Changing a nanobody against a Methylocystis DUF2267 protein

The target was a DUF2267 domain-containing protein from Methylocystis, possibly a single domain of it: MEALIKRICESIGVDETVARAAVGHVLAFLQRELPNGPVADLIAKLPGSQEAIAAAASTHAEGLGGALEGLGGLIGGAAGDIMSLVGHLGGIGLGMGQMQKLAHEIFAHAEELVGKENVDKIIEAIPALAPFR

The starting nanobody, numbered sequentially along its chain, was: EVQLVESGGGLVQPGGSLRLSCAASGSIDDVYAMAWYRQAPGKGRELVAGIAFFDITAYADSVKGRFTISRDNAKNTLYLQMNSLRPEDTAVYYCAFLVRLSNRLDSWDYWGQGTLVTVSS

Predicted complex (target, then binder):
Amino acid sequence: MEALIKRICESIGVDETVARAAVGHVLAFLQRELPNGPVADLIAKLPGSQEAIAAAASTHAEGLGGALEGLGGLIGGAAGDIMSLVGHLGGIGLGMGQMQKLAHEIFAHAEELVGKENVDKIIEAIPALAPFR
Amino acid sequence: EVQLVESGGGLVQPGGSLRLSCAASGSIDDVYAMAWYRQAPGKGRELVAGIAFFDITAYADSVKGRFTISRDNAKNTLYLQMNSLRPEDTAVYYCAFLVRLSNRLDSWDYWGQGTLVTVSS
């Protein structure tokens, strides 16, 4: 977890608090979409990720995603959940370019932890993630 | 500062088509989402269609297959192609842009003034 946080801070130019919140939102989204399988393995290999996930779940329960969460509700499914995720990431201060870098760093680190095959399975299971790879 | 101006509304017979445009004045660097809303007499404003980053689109069930949302980034313009129009589509249509993300309330940053669409025999 800490290695990933450092990597994100350096790549995106955010502080550790923002980086940790961003990872939490991404992992919470992945866990919601794929509760069993490669995502569970990834989370198990990231000590401290459960706390970040829980914090992200609390923010989601408070309905703090804004206009994109509203659109996501109309779309539904994984594409709708991605809109909600972008709303939450924007709410903590990330721009779209930073979100692209965030996704690249998370997937690169995940490949190191669980292997490229398992990361490919995650992306194949959520086709809406393809533009972020 | 950004101003949104809708155009393309009017009177049309049932089964007809209209194309709404929403032009943004000024330079917009980051647009997270754009949408069309409508408000019929005596009703609240409802979301009709939206387009977000990576051209992700959403439609209200009542307009799916009949309406198409699109954008032209070179002209900073949002479009709504409305086909097979029905009397229940009669409303004032508003465009909305989201250029800032917020973790609290108030979803859309800019709204247009609205353009009237009347579908009647």

All structures and outcomes here were computed, and none was confirmed by experiment.

The first candidate, V31I+F53Y+L98V, was predicted to lose affinity relative to the starting baseline. It added a carbon in CDR1, added a hydroxyl in CDR2 and shortened a side chain in CDR3. Neither design could be placed reliably on the target, so no contacts explained the loss. The baseline stayed.

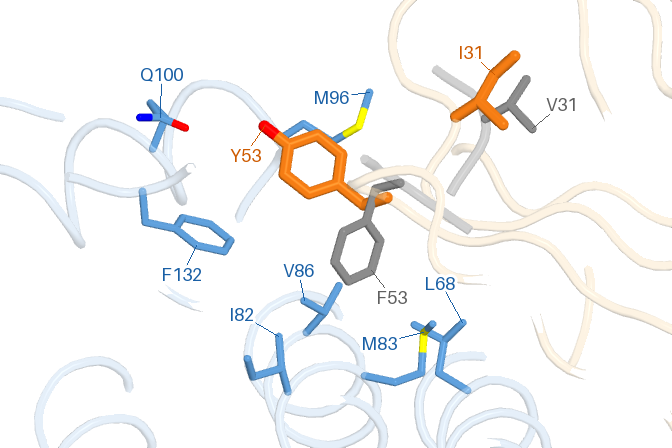
V31I and F53Y are shown near target Met83, Met96 and Phe132, with old side chains gray, new ones orange and target residues blue. Each close-up shows one of several predicted models, with close polar atoms joined by dashes; the description keeps to bonds found in a majority of the models.

The changes A33V+Y59L+N103T were predicted to be unfavorable. They put branched side chains into CDR1, CDR2 and CDR3, respectively. Again there was no dependable binding geometry to interpret, and they were dropped.

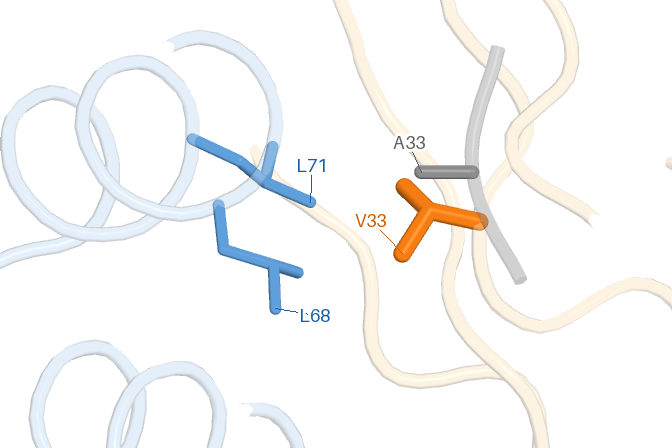
A33V is shown with target Leu68 and Leu71.

Under F53Y+A96V, predicted affinity went up. The nanobody now took a well-defined position. Its Tyr53, in CDR2, lay against the target's Ile82, Met83, Val86 and Phe132 and hydrogen-bonded to the backbone of target Ala79. Its Val96, at the base of CDR3, only grazed target Ala67. Tyrosine can cover a greasy patch while offering a polar tip, which plausibly suited this site. However, F53Y had also been in the first candidate, and neither change was tested alone. The pair entered the baseline.

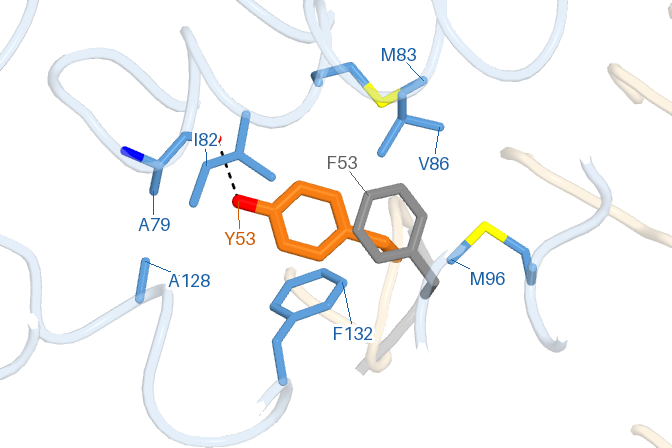
F53Y is shown with target Ala79, Ile82, Met83, Val86 and Phe132.

With D30M+A52M+F54S, predicted binding got much worse, and the defined position was lost. In the baseline, CDR1's Asp30 had rested on target Gly95 and hydrogen-bonded to the backbone of target Met96. In CDR2, Ala52 had brushed the target's Leu71, Ile75 and Met83, while Phe54 had lain on its Gln100, Pro131 and Phe132. The changes removed a polar group and an aromatic ring, and put a long side chain where there may have been little room. Their effects could not be separated, and none was kept.

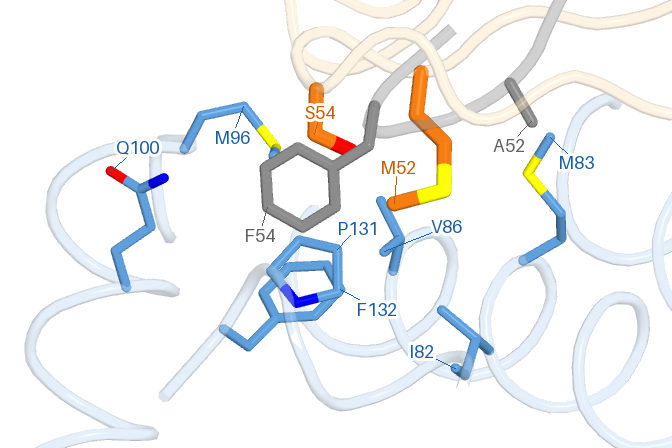
A52M and F54S are shown with target Met83, Gln100, Pro131 and Phe132.

When A58W was put into the binder, predicted affinity fell sharply. Ala58, in CDR2, had fitted against the target's helical Leu74 and Ile75, but with tryptophan no reliable complex formed in the model. A hydrophobic surface does not always welcome a larger hydrophobic partner, and the bulky indole probably had no space here. Alanine stayed.

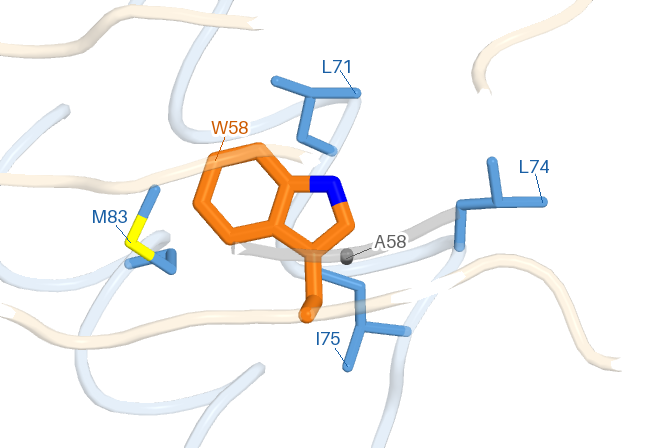
A58W is shown with target Leu71, Leu74, Ile75 and Met83.

The modelled interaction of the S107P candidate gained strength over the baseline. In CDR3, Ser107 had touched target Leu64, whereas proline settled against target Gly90. Glycine leaves a flat spot on a helix where a ring can approach closely, and proline may also have stiffened the binder's loop. The change was carried forward.

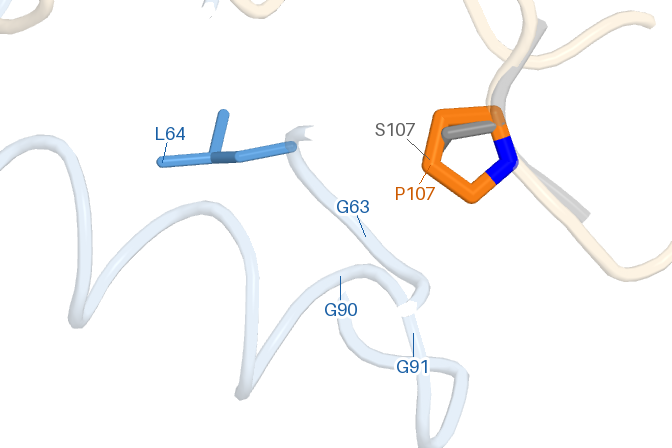
S107P is shown with target Leu64, Gly90 and Gly91.

The I56L candidate was predicted to gain affinity. This CDR2 residue leaned on target Ile75 both before and after, so the contacts did not explain the gain. Leucine branches farther from the backbone than isoleucine and perhaps fitted more comfortably. It joined the baseline.

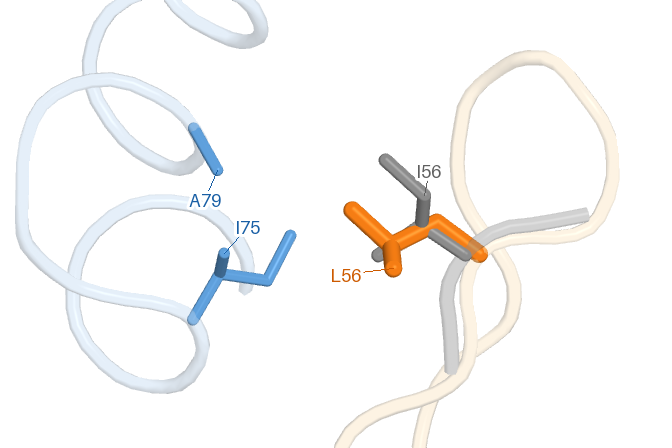
I56L is shown with target Ile75 and Ala79.

D106G had essentially no effect on predicted binding. Asp106, in CDR3, had made no consistent contact, and glycine came just within reach of the target's Gly90 and Gly91. Meanwhile, the binder's Leu98 lost its contact with target Leu64. The small gain and loss may have cancelled, and the baseline was unchanged.

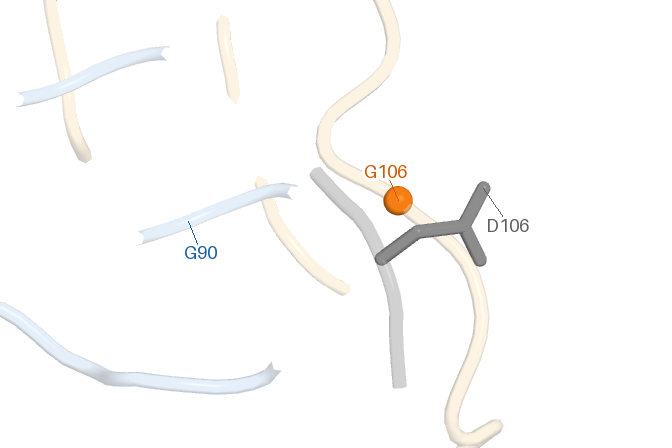
D106G is shown with target Gly90.

Under V31I+D106G, predicted affinity held about steady. Ile31 skimmed target Met96 just as valine had, and the binder's Tyr32 gained contact with target Val86. Gly106 again approached the target's Gly90 and Gly91, and the binder's Leu98 again left target Leu64. Since D106G alone had been neutral, the extra carbon at position 31 apparently added little. Neither change was adopted.

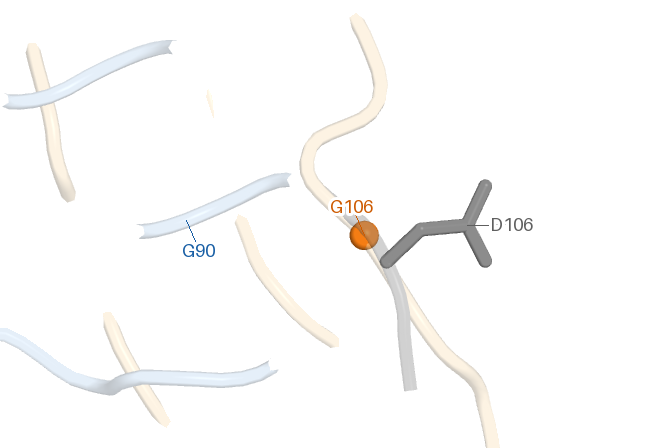
D106G is shown with target Gly90.

With G50F+I51L+A52N, predicted binding got far worse, and the binder no longer had a clear placement. In CDR2, Gly50 and Ile51 had lightly touched target Leu71, and Ala52 had nestled against the target's Leu71 and Met83. A phenyl ring and a polar amide may have crowded this close hydrophobic approach. Both failed substitutions of Ala52 had enlarged it, though always alongside other changes. The baseline stood.

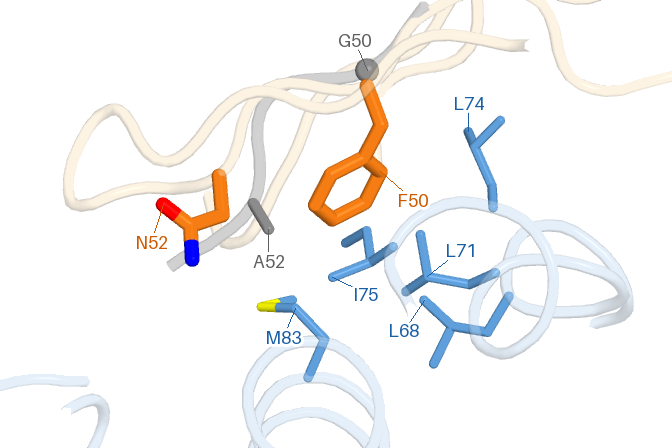
G50F and A52N are shown with target Leu71, Leu74, Ile75 and Met83.

When L98V+R100K+D106G went into CDR3, predicted affinity rose. Leu98 had reached the target's Leu64 and Leu68, while the shorter valine kept only Leu68. Arg100 had grazed the target's Gly93 and Gly95, whereas lysine lay along Leu94 and Gly95 of that loop. Gly106 now formed backbone-to-backbone hydrogen bonding with the target's Gly90 and Gly91. Elsewhere, the binder's Asp30, Tyr32 and Pro107 gained packing on the target's Met96, Val86 and Leu68, respectively.

Smaller side chains may together have let CDR3 sit closer. D106G alone had been neutral and L98V had appeared in a losing candidate, so context probably mattered, and no single change could take the credit. All three entered the baseline.

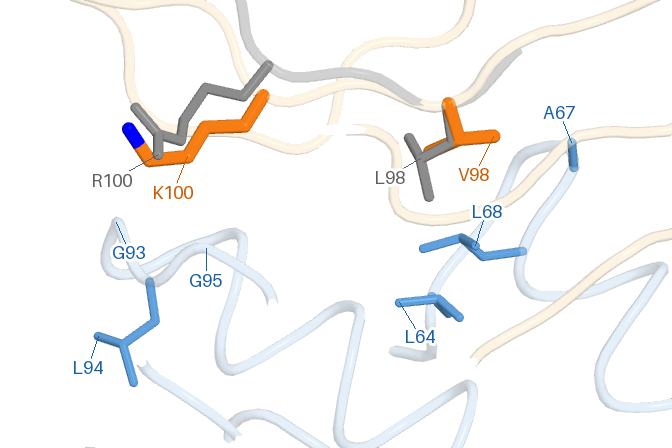
L98V and R100K are shown with target Leu64, Leu68, Gly93, Leu94 and Gly95.

The modelled interaction of A33P+Y59D+V98T lost much of the baseline's strength, along with its defined geometry. The binder's Ala33 had brushed the target's Leu68, Leu71 and Met83, its Tyr59 had brushed target Leu74, and its Val98 had packed against target Leu68. Proline could have distorted CDR1, while aspartate and threonine brought charge or polarity toward leucines. Any of these might have been responsible, and all were discarded.

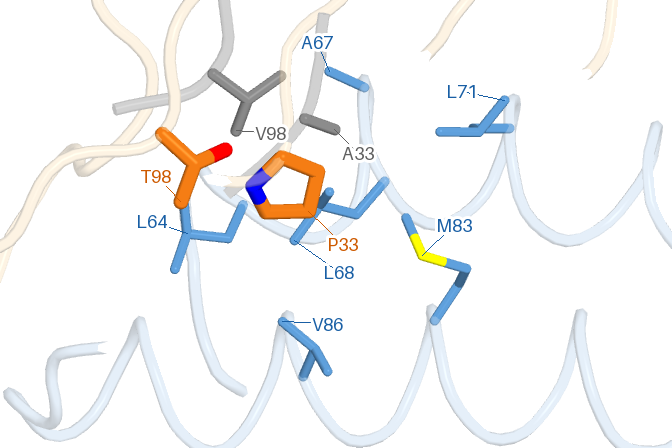
A33P and V98T are shown with target Leu68, Leu71 and Met83.

The F54I candidate was predicted to lose affinity. Isoleucine kept this CDR2 position's contacts with the target's Pro131 and Phe132 but no longer reached Gln100. The binder's Asp30 and Tyr53 picked up the target's Gly95 and Met96, respectively, without making up the difference. Phe54 was retained.

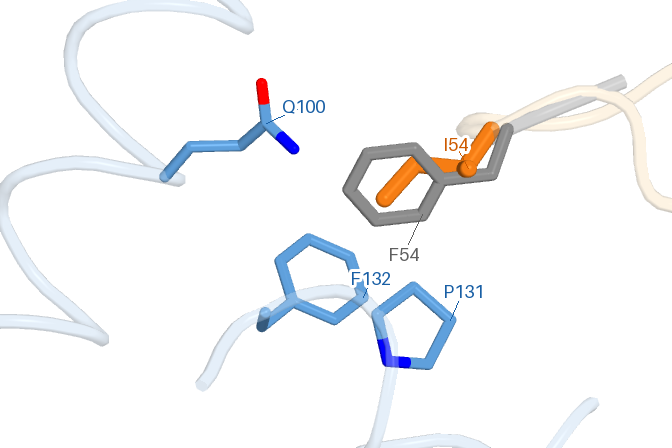
F54I is shown with target Gln100, Pro131 and Phe132.

F54S left predicted binding about unchanged. Serine touched only target Pro131, while the binder's Leu105 gained target Ile92 and its Pro107 lost target Gly87. Because serine gave up more contact here than isoleucine yet fared better, lost packing could not by itself explain the F54I result. It also suggested that the earlier failure of D30M+A52M+F54S arose mainly from the methionines, although the baseline had since changed. Phe54 stayed.

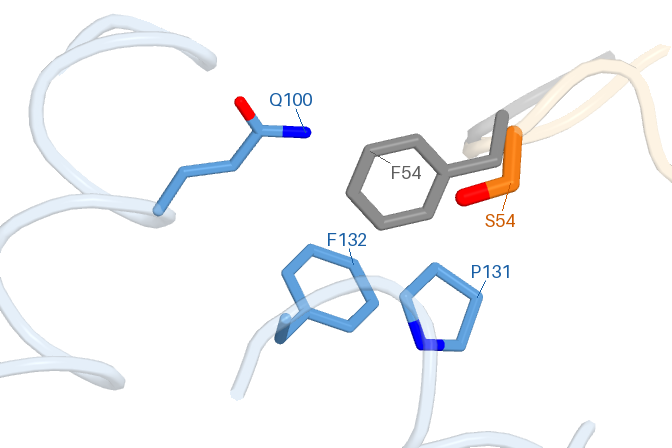
F54S is shown with target Gln100, Pro131 and Phe132.

Under Y32I+F54Y+L56F, predicted affinity went down steeply, and no trustworthy arrangement remained. In CDR1, Tyr32 had spanned the target's Val86, Gly90, Gly95, Met96 and Met99 and hydrogen-bonded to the backbone of target Leu94. Isoleucine could supply neither that reach nor that bond. The other changes added a hydroxyl to the ring that had faced the target's Gln100, Pro131 and Phe132, and bulk beside target Ile75. Losing Tyr32 was a plausible cause, but it was not isolated. The changes were rejected.

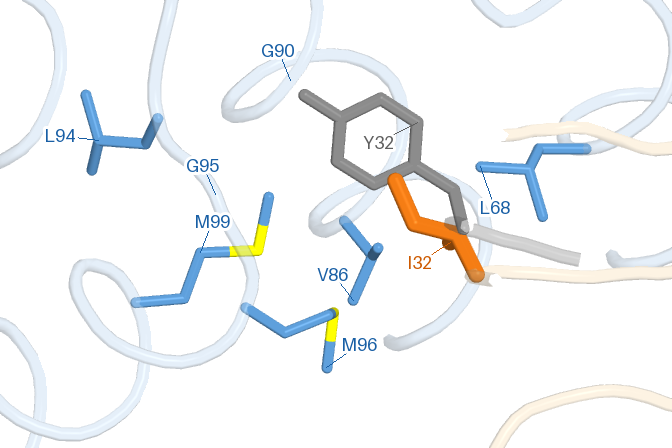
Y32I is shown with target Val86, Gly90, Leu94, Gly95, Met96 and Met99.

The best design overall carried F53Y+I56L+A96V+L98V+R100K+D106G+S107P. It had a confidently modelled interface and was predicted to bind far better than the start.

Its sequence was: EVQLVESGGGLVQPGGSLRLSCAASGSIDDVYAMAWYRQAPGKGRELVAGIAYFDLTAYADSVKGRFTISRDNAKNTLYLQMNSLRPEDTAVYYCVFVVKLSNRLGPWDYWGQGTLVTVSS

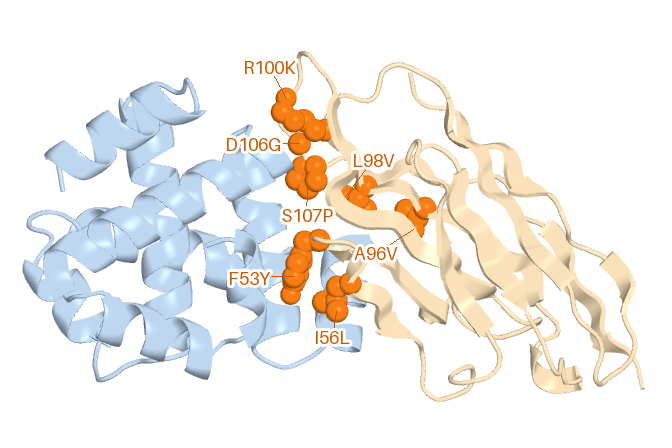
The final complex is shown with the target pale blue, the binder pale orange and the changed side chains as orange spheres.

For this target, the predictions favor close hydrophobic packing on its helices, supported by hydrogen bonds to its backbone. The target's stretch from Ala67 to Ile75 was covered by the binder's framework Tyr37 and Leu47, small Ala52 and Ala58, and aliphatic Leu56, Val96 and Val98. The binder's Tyr32 and Tyr53 each combined broad packing with a backbone hydrogen bond, and its Asp30 and Asp109 bonded to the backbone of target Met96 and Ala67, respectively. Along the target's glycine-rich stretch from Gly87 to Gly95, the favored CDR3 combined a slender Lys100, a Gly106 that allowed backbone contact, and a rigid Pro107.

On the binder, position 54 tolerated serine as well as phenylalanine, but isoleucine was disfavored. The predictions argue most directly against bulk at position 58. Less certainly, because the changes came in groups, they argue against enlarging positions 50 and 52, replacing Tyr32, or turning polar side chains toward the target's leucines.